Q: What is the target?

A: It is a putative Se/S carrier protein-like domain-containing protein from Syntrophomonadaceae, possibly just one domain of it.

Q: Here is the target sequence: MSNLIKAEKYALFTFNTTSHALKAEKVLKALGAEFLIVPTLREISSSCGLSVKLSWENIEKYYNDLLENKVPVEGVFRVEKEGKKNNITKIEMA

Here is the starting antibody Fv, numbered sequentially along each chain: VH: EVQLVQSGPEVKKPGASIKVSCRASGYTVTTSSITWVRQAPGQGLEWMGWINPRSGSTNSAQKFQGRVTMTTDTSTSTAYMEVRSLRSDDTAVYYCARSPRLKDPDDNKLYWGQGTLVTVSS VL: DIVMTQSPLSLPVTLGQPASISCRSSRGFDEDDGDTELNWFQQRPGQSPRRLIHNVSKRDSGVPDRFSGSGSRTDFTLKISRVEAEDVGVYYCMQEDILRATFGQGTKVEIK

The two are predicted to dock like this:
């Protein structure tokens, strides 16, 4: 497994539907991206319980690739673990 | 108006490489994907690959993987497609095309370059 | 990769009469959400290709309404309700599948 599993700083993409999340998985696999499908954090309000977890530096790259392949992303978040808590920042994508 | 202007025709020997350029104008090149298609003389259209100029991500048809490279230079609004190890059956007109812009729901038109004839002969 | 098979490969038509072109894919791609990425292109003699139809049945901007698309799963059809002289050319279907696409062999439409 990649170091992404144990990452304390990472990004999440959320989706409106499970179908969108599954399509995102297919697109990202085809691109050879490093990502994980994870349960959406409880601290995040989302329509779908599945999220894409990836590194911070890959946010803009893969967000735009998902859009170009007709996969709408509901929200983009940066997450940083500090002890037992998550510091979560919503990112507004242009 | 959106225009895609391609480099001029070229004659190459087998084993050489060719880099076809596709200069975009009338829009911001990073707002849309570029697709490459070729057509051998008297033959049908063949999809080659796709590039997202914003991310640099690409994908290509399996037959071209390993010998086709697609890139962009956003400072000159130009996309490039290179075919290495040319063979005579790579003789074709090569087209670039711009996909519709994602965030414009009224944009449902593909724009095509004029084509670049590449002739591969010994 | 998916194989797209068109029929007929050559289609002589009479001006003002309907024309119909078939396209069959080797694998269904309309299984989950109903958005099928099946496109139709026209290439007039000596010109770059032009997309006519996207997502099975949606006409691109500036395409006359005599062109229509239909179909699902593996079987798709392009129809021209009344053929005009400017409709001469080769017509291609194309399927888009995760980051890849495949054209059919083409159907040459000519006036007899």
């Amino acid at each position: 497994m990649s170091n992404l599993i144990k990452a304390e700083k990472y990004a999440l993409f959320t989706f409106n539907t499970t179908s969108h999340a599954l399509k995102a998985e297919k697109v990202l696999k085809a691109l050879g991206a490093e990502f994980l499908i994870v349960p959406t954090l409880r601290e995040i309000s989302s329509s779908c319980g599945l999220s894409v977890k990836l590194s911070w530096e890959n946010i803009e790259k893969y967000y735009n690739d998902l859009l170009e392949n007709k996969v709408p992303v509901e929200g983009v978040f940066r997450v940083e673990k500090e002890g037992k808590k998550n510091n979560i920042t919503k990112i507004e994508m242009a | 108006e959106v225009q895609l202007v391609q480099s001029g025709p070229e004659v190459k020997k087998p084993g050489a490489s060719i880099k076809v350029s596709c200069r975009a104008s009338g829009y911001t090149v990073t707002t849309s994907s570029i697709t490459w298609v070729r057509q051998a003389p008297g033959q049908g259209l063949e999809w080659m690959g796709w590039i997202n100029p914003r991310s640099g991500s690409t994908n290509s048809a399996q037959k071209f993987q390993g010998r086709v490279t697609m890139t962009t230079d956003t400072s000159t609004s130009t996309a490039y497609m290179e075919v290495r190890s040319l063979r005579s059956d790579d003789t074709a007109v090569y087209y670039c095309a711009r996909s519709p812009r994602l965030k414009d729901p009224d944009d449902n038109k593909l724009y095509w370059g004029q084509g670049t004839l590449v002739t591969v002969s010994s | 990769d998916i194989v797209m098979t068109q029929s007929p490969l050559s289609l002589p038509v009479t001006l003002g009469q309907p024309a119909s072109i078939s396209c069959r894919s080797s694998r269904g791609f309309d299984e989950d959400d109903g958005d099928t990425e099946l496109n139709w292109f026209q290439q007039r003699p000596g010109q770059s290709p032009r997309r006519l139809i996207h997502n099975v049945s949606k006409r691109d901007s500036g395409v006359p309404d005599r062109f229509s698309g239909s179909g699902s799963r593996t079987d798709f059809t392009l129809k021209i309700s009344r053929v005009e002289a400017e409709d001469v050319g080769v017509y291609y279907c194309m399927q888009e599948d995760i980051l890849r696409a495949t054209f059919g062999q083409g159907t040459k439409v000519e006036i007899k």

Where is the site?

A: It covers two helical stretches of the target, Ser19 to Leu31 and Lys61 to Asn69, plus loop residues Lys70 and Ala94. All structures and binding effects here are computed estimates, untested by experiment.

Q: Describe the change in predicted affinity from heavy-chain asparagine 52 to glutamine.

A: Predicted affinity falls sharply. Asn52, in CDR-H2, hydrogen-bonds to target Asp65. Glutamine carries the same amide one carbon farther out and may overshoot, though this variant has no reliable pose to confirm that.

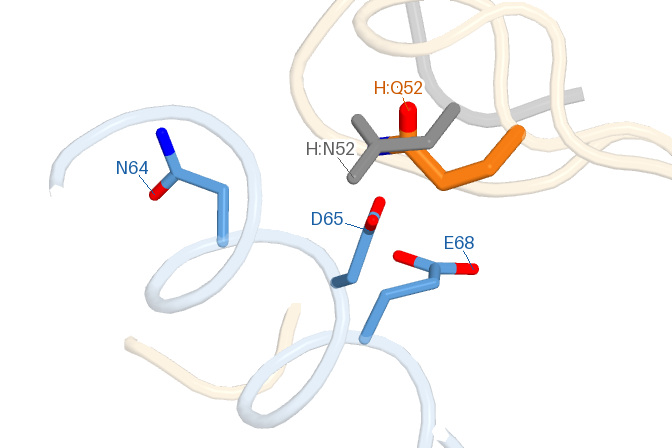
Heavy-chain asparagine 52 to glutamine near target Asn64, Asp65 and Glu68, with the old side chain gray, the new one orange and target residues blue. Throughout, dashed lines are the polar contacts of just the one model drawn; the description keeps to bonds found in a majority of the models.

Q: Does heavy-chain asparagine 52 to histidine leave predicted binding better or worse than in the starting design?

A: Much worse, in a complex too uncertain to interpret. Histidine can also donate a hydrogen bond, so the two substitutions suggest that the spot beside target Asp65 needs asparagine's size and shape.

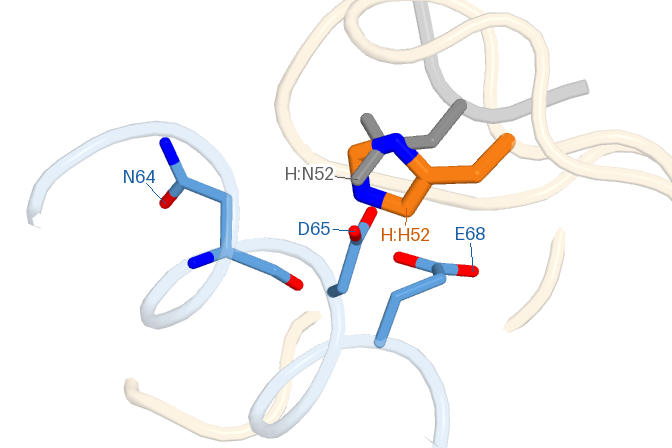
Heavy-chain asparagine 52 to histidine, with target Asn64, Asp65 and Glu68.

Q: Does the variant with heavy-chain serine 33 to glycine and light-chain aspartate 32 to glutamate gain or lose predicted affinity?

A: It loses a great deal. Heavy-chain Ser33, in CDR-H1, hydrogen-bonds to target Glu68 through both side chain and backbone, while light-chain Asp32 has no steady contact. Removing the hydroxyl is a plausible cause, but the substitutions come together and the new pose is unresolved.

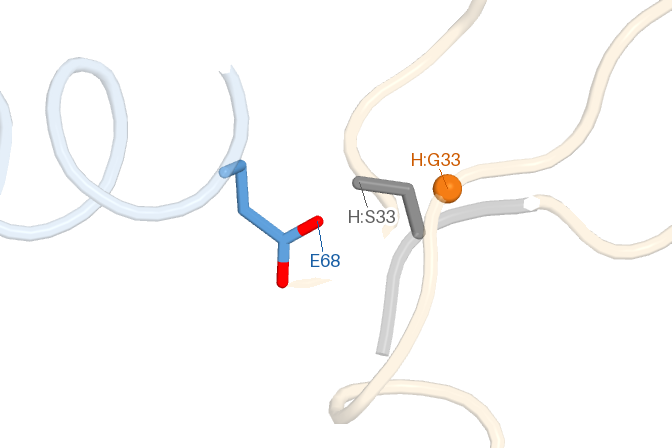
Heavy-chain serine 33 to glycine, with target Glu68.

Q: I'm curious whether heavy-chain serine 55 to tryptophan is predicted to hold the target more firmly.

A: No, far less firmly. Ser55, in CDR-H2, sits against target Lys61 and hydrogen-bonds to it and to target Asp65. Tryptophan lacks the hydroxyl and may be too bulky here; the model finds no convincing way to seat the antibody.

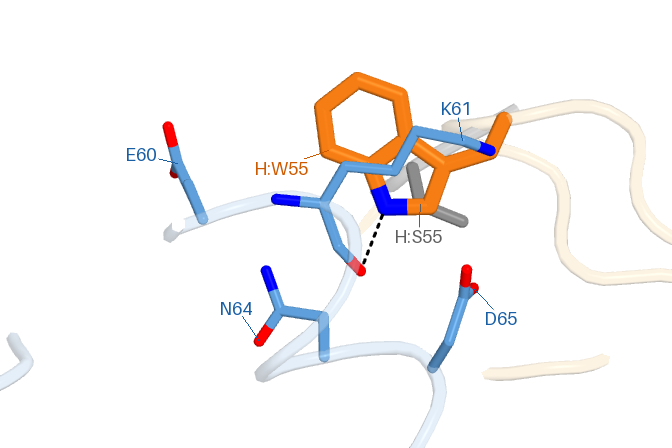
Heavy-chain serine 55 to tryptophan, with target Glu60, Lys61, Asn64 and Asp65.

Q: How does predicted affinity change with heavy-chain lysine 103 to arginine?

A: It rises. Lys103, in CDR-H3, hydrogen-bonds to the backbone of target Ala94. Arginine keeps that bond, adds one to target Asn64 and lies against target Leu67. Its broad guanidinium group can serve several partners at once, which probably explains the gain. This variant becomes the current lead.

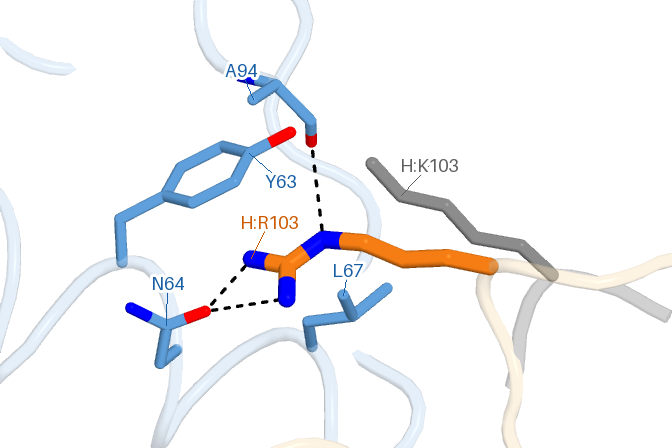
Heavy-chain lysine 103 to arginine, with target Tyr63, Asn64, Leu67 and Ala94.

Q: With heavy-chain tryptophan 50 to asparagine and light-chain glutamate 37 to tyrosine, is predicted binding better or worse than in the current lead?

A: Far worse. In the current lead, heavy-chain Trp50 rests against target Asn69, and light-chain Glu37 forms a salt bridge with target Lys70. The variant gives up both a large ring and a complementary charge. Either could matter, and its pose is too doubtful to say more.

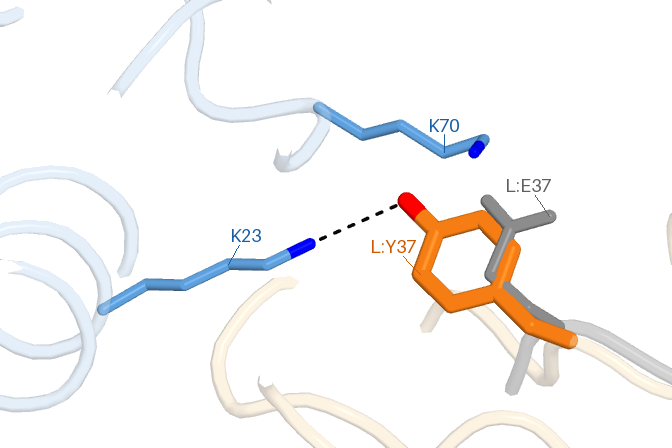
Light-chain glutamate 37 to tyrosine, with target Lys23 and Lys70.

Q: Does heavy-chain serine 55 to threonine gain or lose predicted affinity?

A: It loses heavily, and no dependable pose emerges. Threonine retains the hydroxyl that serine offers target Asp65 and adds only a methyl group, so the contacts do not explain the drop.

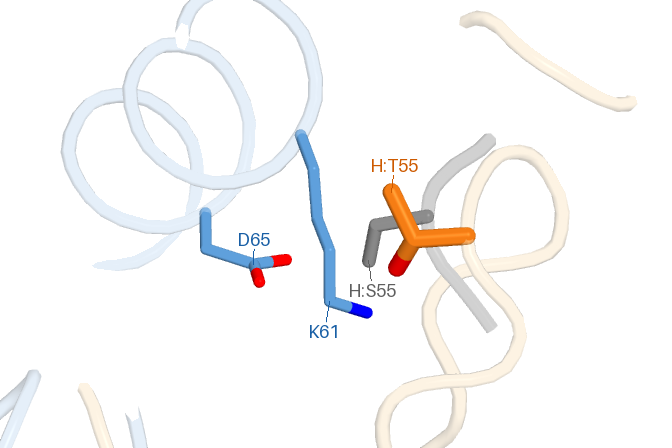
Heavy-chain serine 55 to threonine, overlaid on the earlier design's pose, with target Lys61 and Asp65.

Q: Is the target expected to be held more firmly with heavy-chain serine 55 to threonine plus heavy-chain arginine 101 to serine?

A: Yes, more firmly. Thr55 keeps serine's contacts with target Lys61 and Asp65 and adds packing against target Asn64 and Asp65, although light-chain Leu99 loses touch with target Asn69. Heavy-chain position 101 has no steady contact before or after, yet changing it turns the threonine variant around, perhaps by altering how CDR-H3 sits. Both substitutions join the current lead.

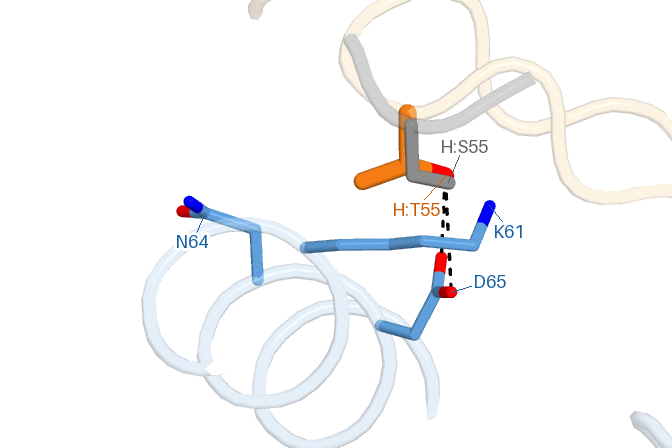
Heavy-chain serine 55 to threonine, with target Lys61, Asn64 and Asp65.

Q: Describe the predicted effect of heavy-chain leucine 102 to proline with light-chain aspartate 33 to leucine.

A: Predicted affinity rises. Heavy-chain Pro102 keeps leucine's packing against target Leu67 and Glu68, though not Lys70, and may stiffen CDR-H3. In CDR-L1, Asp33 only grazes target Lys23, whereas Leu33 nestles against target Leu22, Lys23 and Lys26; the hydrocarbon stems of lysines can suit a nonpolar neighbor.

Heavy-chain Arg103 also gains a salt bridge to target Glu68, and light-chain Asp32 a backbone hydrogen bond to target Ser19. The credit cannot be divided, and both substitutions carry forward.

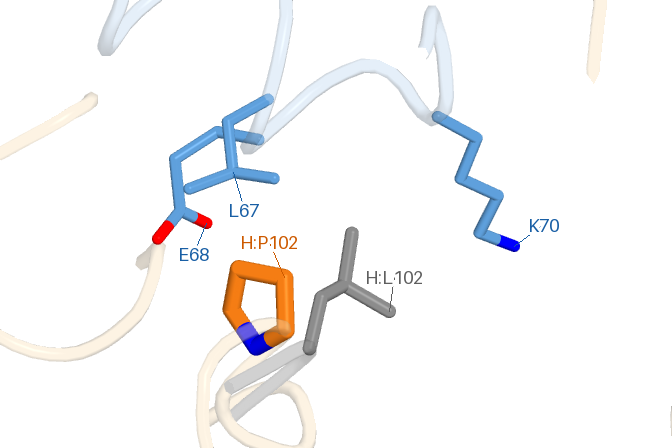
Heavy-chain leucine 102 to proline, with target Leu67, Glu68 and Lys70.

Q: Does heavy-chain serine 33 to histidine leave modeled binding better or worse?

A: Much worse. Serine's hydrogen bonds to target Glu68 disappear, and histidine merely brushes target Glu68 and Asn69. Heavy-chain Asn52 and Arg54 pick up Glu68, but Asn52 lets go of target Asp65, and heavy-chain Thr55 of target Lys61. In this setting, the ring seems to disturb the grip of CDR-H2.

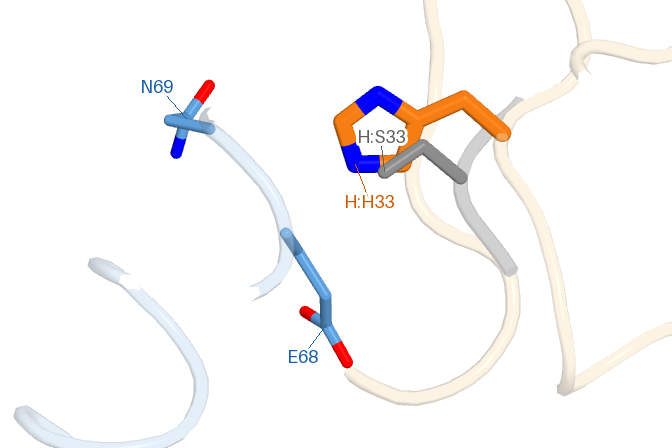
Heavy-chain serine 33 to histidine, with target Glu68 and Asn69.

Q: Does the variant with heavy-chain threonine 55 to serine and light-chain glutamate 37 to tyrosine gain or lose predicted affinity?

A: It loses affinity. Heavy-chain Ser55 keeps the hydrogen bonds but no longer packs against target Asp65. Light-chain Tyr37 still touches target Lys70 but, being neutral, forfeits glutamate's salt bridges to target Lys23 and Lys70. Light-chain Leu33 shifts from target Leu22 and Lys26 toward His20, and light-chain Asp32 releases target Ser19. The lost charge is a likely contributor, though it is not isolated.

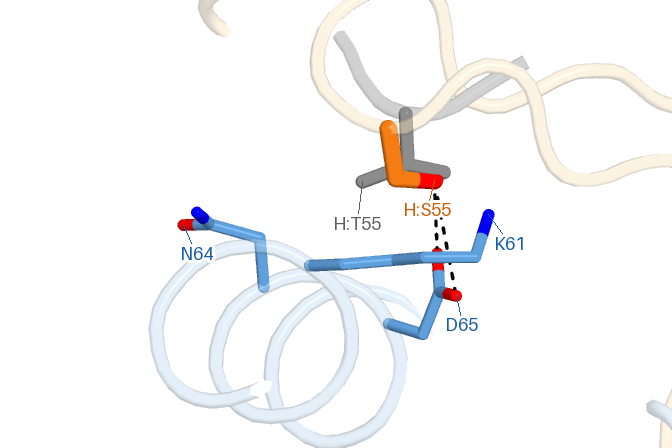
Heavy-chain threonine 55 to serine, with target Lys61, Asn64 and Asp65.

Q: I'd like to know whether heavy-chain proline 102 to tyrosine with heavy-chain arginine 103 to leucine gives a firmer predicted hold.

A: No, a much weaker one. Tyr102 keeps proline's packing and adds a hydrogen bond to target Asn64. Leu103, however, makes no lasting contact, where arginine engages target Asn64, Leu67 and Glu68. Losing that salt bridge to Glu68 may be costly, as may losing proline's rigidity.

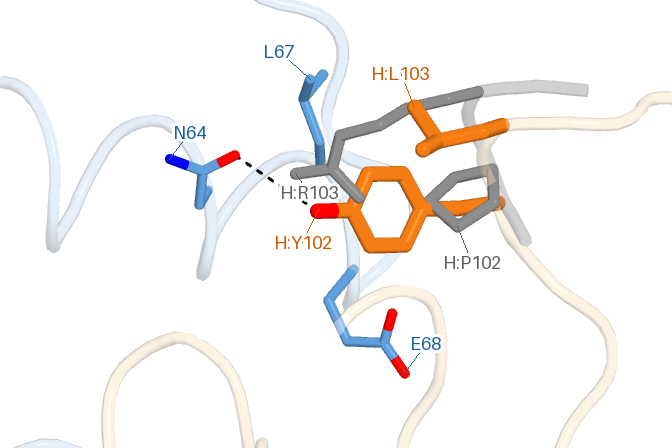
Heavy-chain proline 102 to tyrosine and arginine 103 to leucine, with target Asn64, Leu67 and Glu68.

Q: What happens to predicted affinity with light-chain isoleucine 98 to threonine and light-chain leucine 99 to tyrosine?

A: It falls steeply. In CDR-L3, Ile98 lies against target Lys23, Lys26 and Val27, and Leu99 against target Ala30, Leu31 and Asn69. This largely nonpolar surface may suit neither a polar threonine nor a bulky tyrosine, but the variant cannot be placed reliably enough to check.

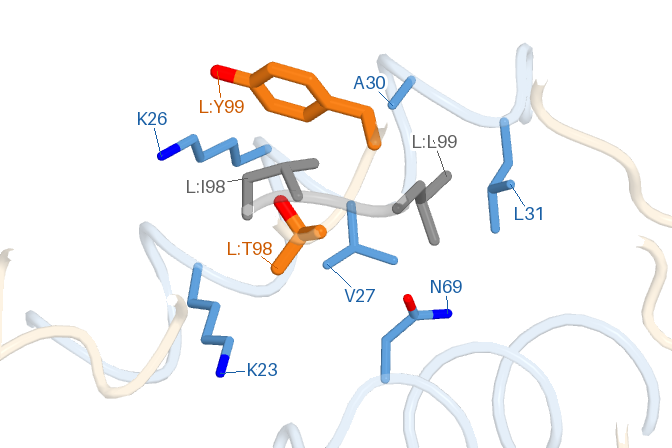
Light-chain isoleucine 98 to threonine and leucine 99 to tyrosine, with target Lys23, Lys26, Val27, Ala30, Leu31 and Asn69.

Q: Is predicted binding better or worse with heavy-chain serine 33 to histidine plus light-chain glutamate 31 to aspartate?

A: Better. Heavy-chain His33 trades serine's hydrogen bonds for packing against target Glu68. Light-chain Glu31 has no steady contact, but the shorter Asp31 touches target Lys23 and forms a salt bridge with it. Heavy-chain Trp50 reaches target Leu31, and heavy-chain Pro102 moves from target Leu67 to Lys70. Light-chain Asp32 picks up target Leu22, while light-chain Leu33 leaves target Leu22 and Lys26.

Histidine alone fares badly in the same background, so aspartate makes the difference, plausibly by anchoring CDR-L1. Whether histidine adds anything is unknown. The pair becomes the current lead.

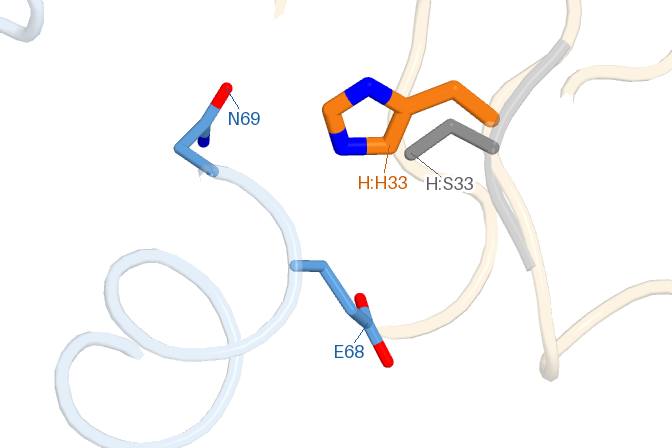
Heavy-chain serine 33 to histidine, with target Glu68 and Asn69.

Q: Is predicted affinity gained or lost with heavy-chain arginine 54 to histidine and light-chain leucine 33 to phenylalanine?

A: Much is lost. Heavy-chain His54 still touches target Asn64, but replaces arginine's salt bridge to target Glu68 with packing and a hydrogen bond. Light-chain Phe33 meets target Ser19, His20 and Lys23, just as leucine does, while light-chain Asp31 loses its packing against Lys23. Weaker charge pairing, crowding by the ring, or both could be responsible.

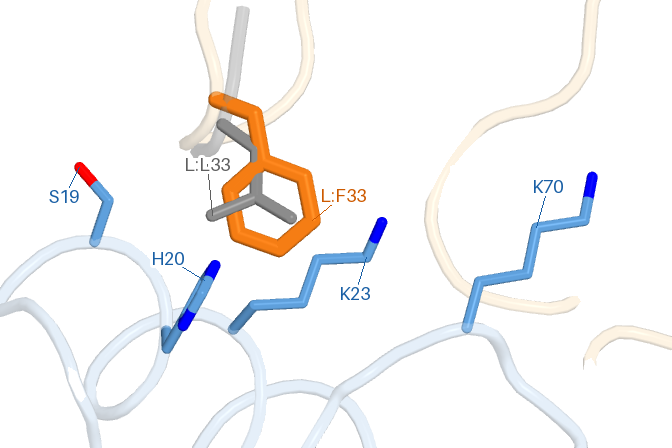
Light-chain leucine 33 to phenylalanine, with target Ser19, His20, Lys23 and Lys70.

Q: I'm curious whether light-chain glutamate 37 to aspartate with light-chain valine 56 to alanine tightens the modeled hold.

A: No, it is about as firm. Asp37 preserves the salt bridge to target Lys70, suggesting that charge matters more than length here. Position 56, in CDR-L2, has no steady contact either way. The current lead stays.

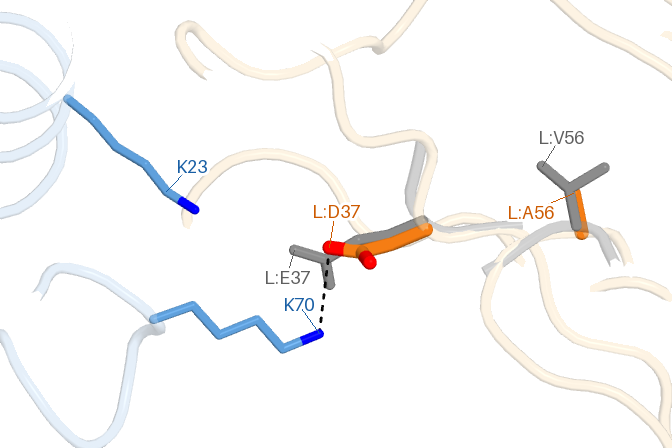
Light-chain glutamate 37 to aspartate and valine 56 to alanine, with target Lys23 and Lys70.

Q: Describe the change in predicted affinity from light-chain glutamate 37 to aspartate with light-chain isoleucine 98 to valine.

A: It holds roughly steady. Asp37 again pairs with target Lys70, and Val98, smaller but still branched and nonpolar, keeps isoleucine's contact with target Lys26. Light-chain Asp32 adds packing against target Ser19, without evident benefit. Neither substitution is kept.

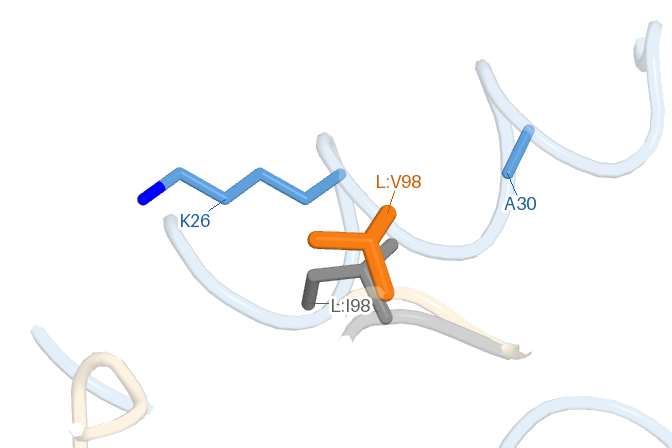
Light-chain isoleucine 98 to valine, with target Lys26 and Ala30.

Q: Do heavy-chain threonine 55 to glycine and heavy-chain proline 102 to aspartate leave predicted binding better or worse?

A: Far worse. Gly55 retains only the backbone hydrogen bond to target Lys61, losing the packing and the bond to target Asp65. Asp102 gives up proline's packing against target Glu68 and Lys70 and puts a negative charge near Glu68, where repulsion is likely. Both may contribute.

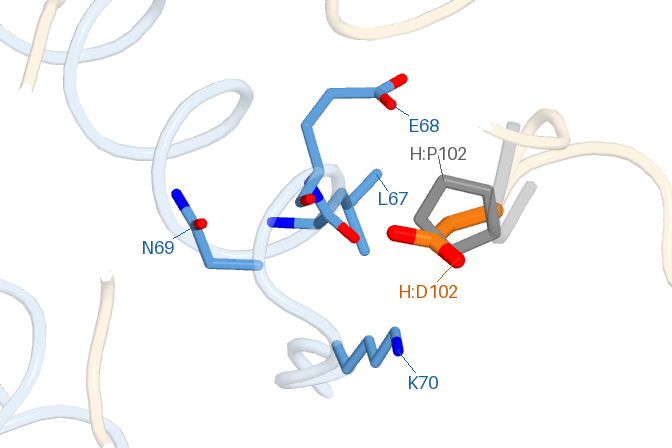
Heavy-chain proline 102 to aspartate, with target Leu67, Glu68, Asn69 and Lys70.

Q: Which design is best overall?

A: The current lead, with heavy-chain His33, Thr55, Ser101, Pro102 and Arg103 and light-chain Asp31 and Leu33. It is predicted to bind far better than the starting design, through a confidently modeled interface.

Its sequence is: VH: EVQLVQSGPEVKKPGASIKVSCRASGYTVTTSHITWVRQAPGQGLEWMGWINPRTGSTNSAQKFQGRVTMTTDTSTSTAYMEVRSLRSDDTAVYYCARSPSPRDPDDNKLYWGQGTLVTVSS VL: DIVMTQSPLSLPVTLGQPASISCRSSRGFDDDLGDTELNWFQQRPGQSPRRLIHNVSKRDSGVPDRFSGSGSRTDFTLKISRVEAEDVGVYYCMQEDILRATFGQGTKVEIK

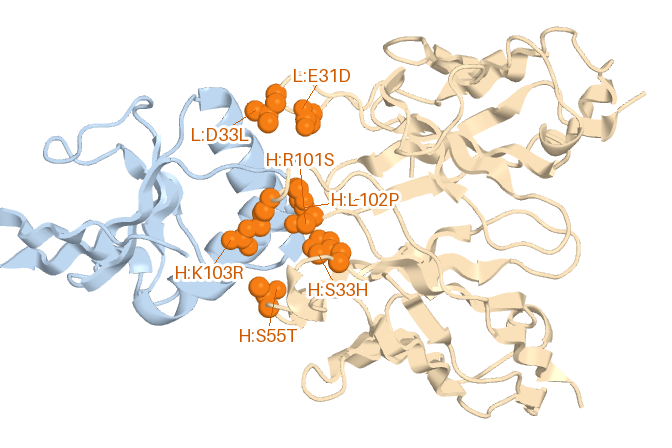
The final complex, with the target pale blue, the binder pale orange and side chains that differ from the start as orange spheres.

Q: What does this target want from a binder?

A: Along target Lys61 to Glu68, the predictions favor compact hydrogen-bonding side chains, as in heavy-chain Asn52, Thr55 and Ser57, with heavy-chain Arg54 and Arg103 pairing with target Glu68. Heavy-chain Trp50 and Pro102 supply packing nearby.

Target Lys23, Lys26 and Lys70 are met by acids at light-chain 31, 32 and 37, with either acid serving at 37. Aliphatic side chains are favored at light-chain 33, 98 and 99, where Leu99 covers target Val27, Ala30 and Leu31.

The predictions argue against larger residues at heavy-chain 52 and tryptophan at 55. From paired substitutions, they also caution against an acid at heavy-chain 102, removing either arginine or the light-chain 37 charge, and polar replacements in CDR-L3. Context matters too: heavy-chain Thr55 is favored only alongside heavy-chain Ser101, and heavy-chain His33 only alongside light-chain Asp31.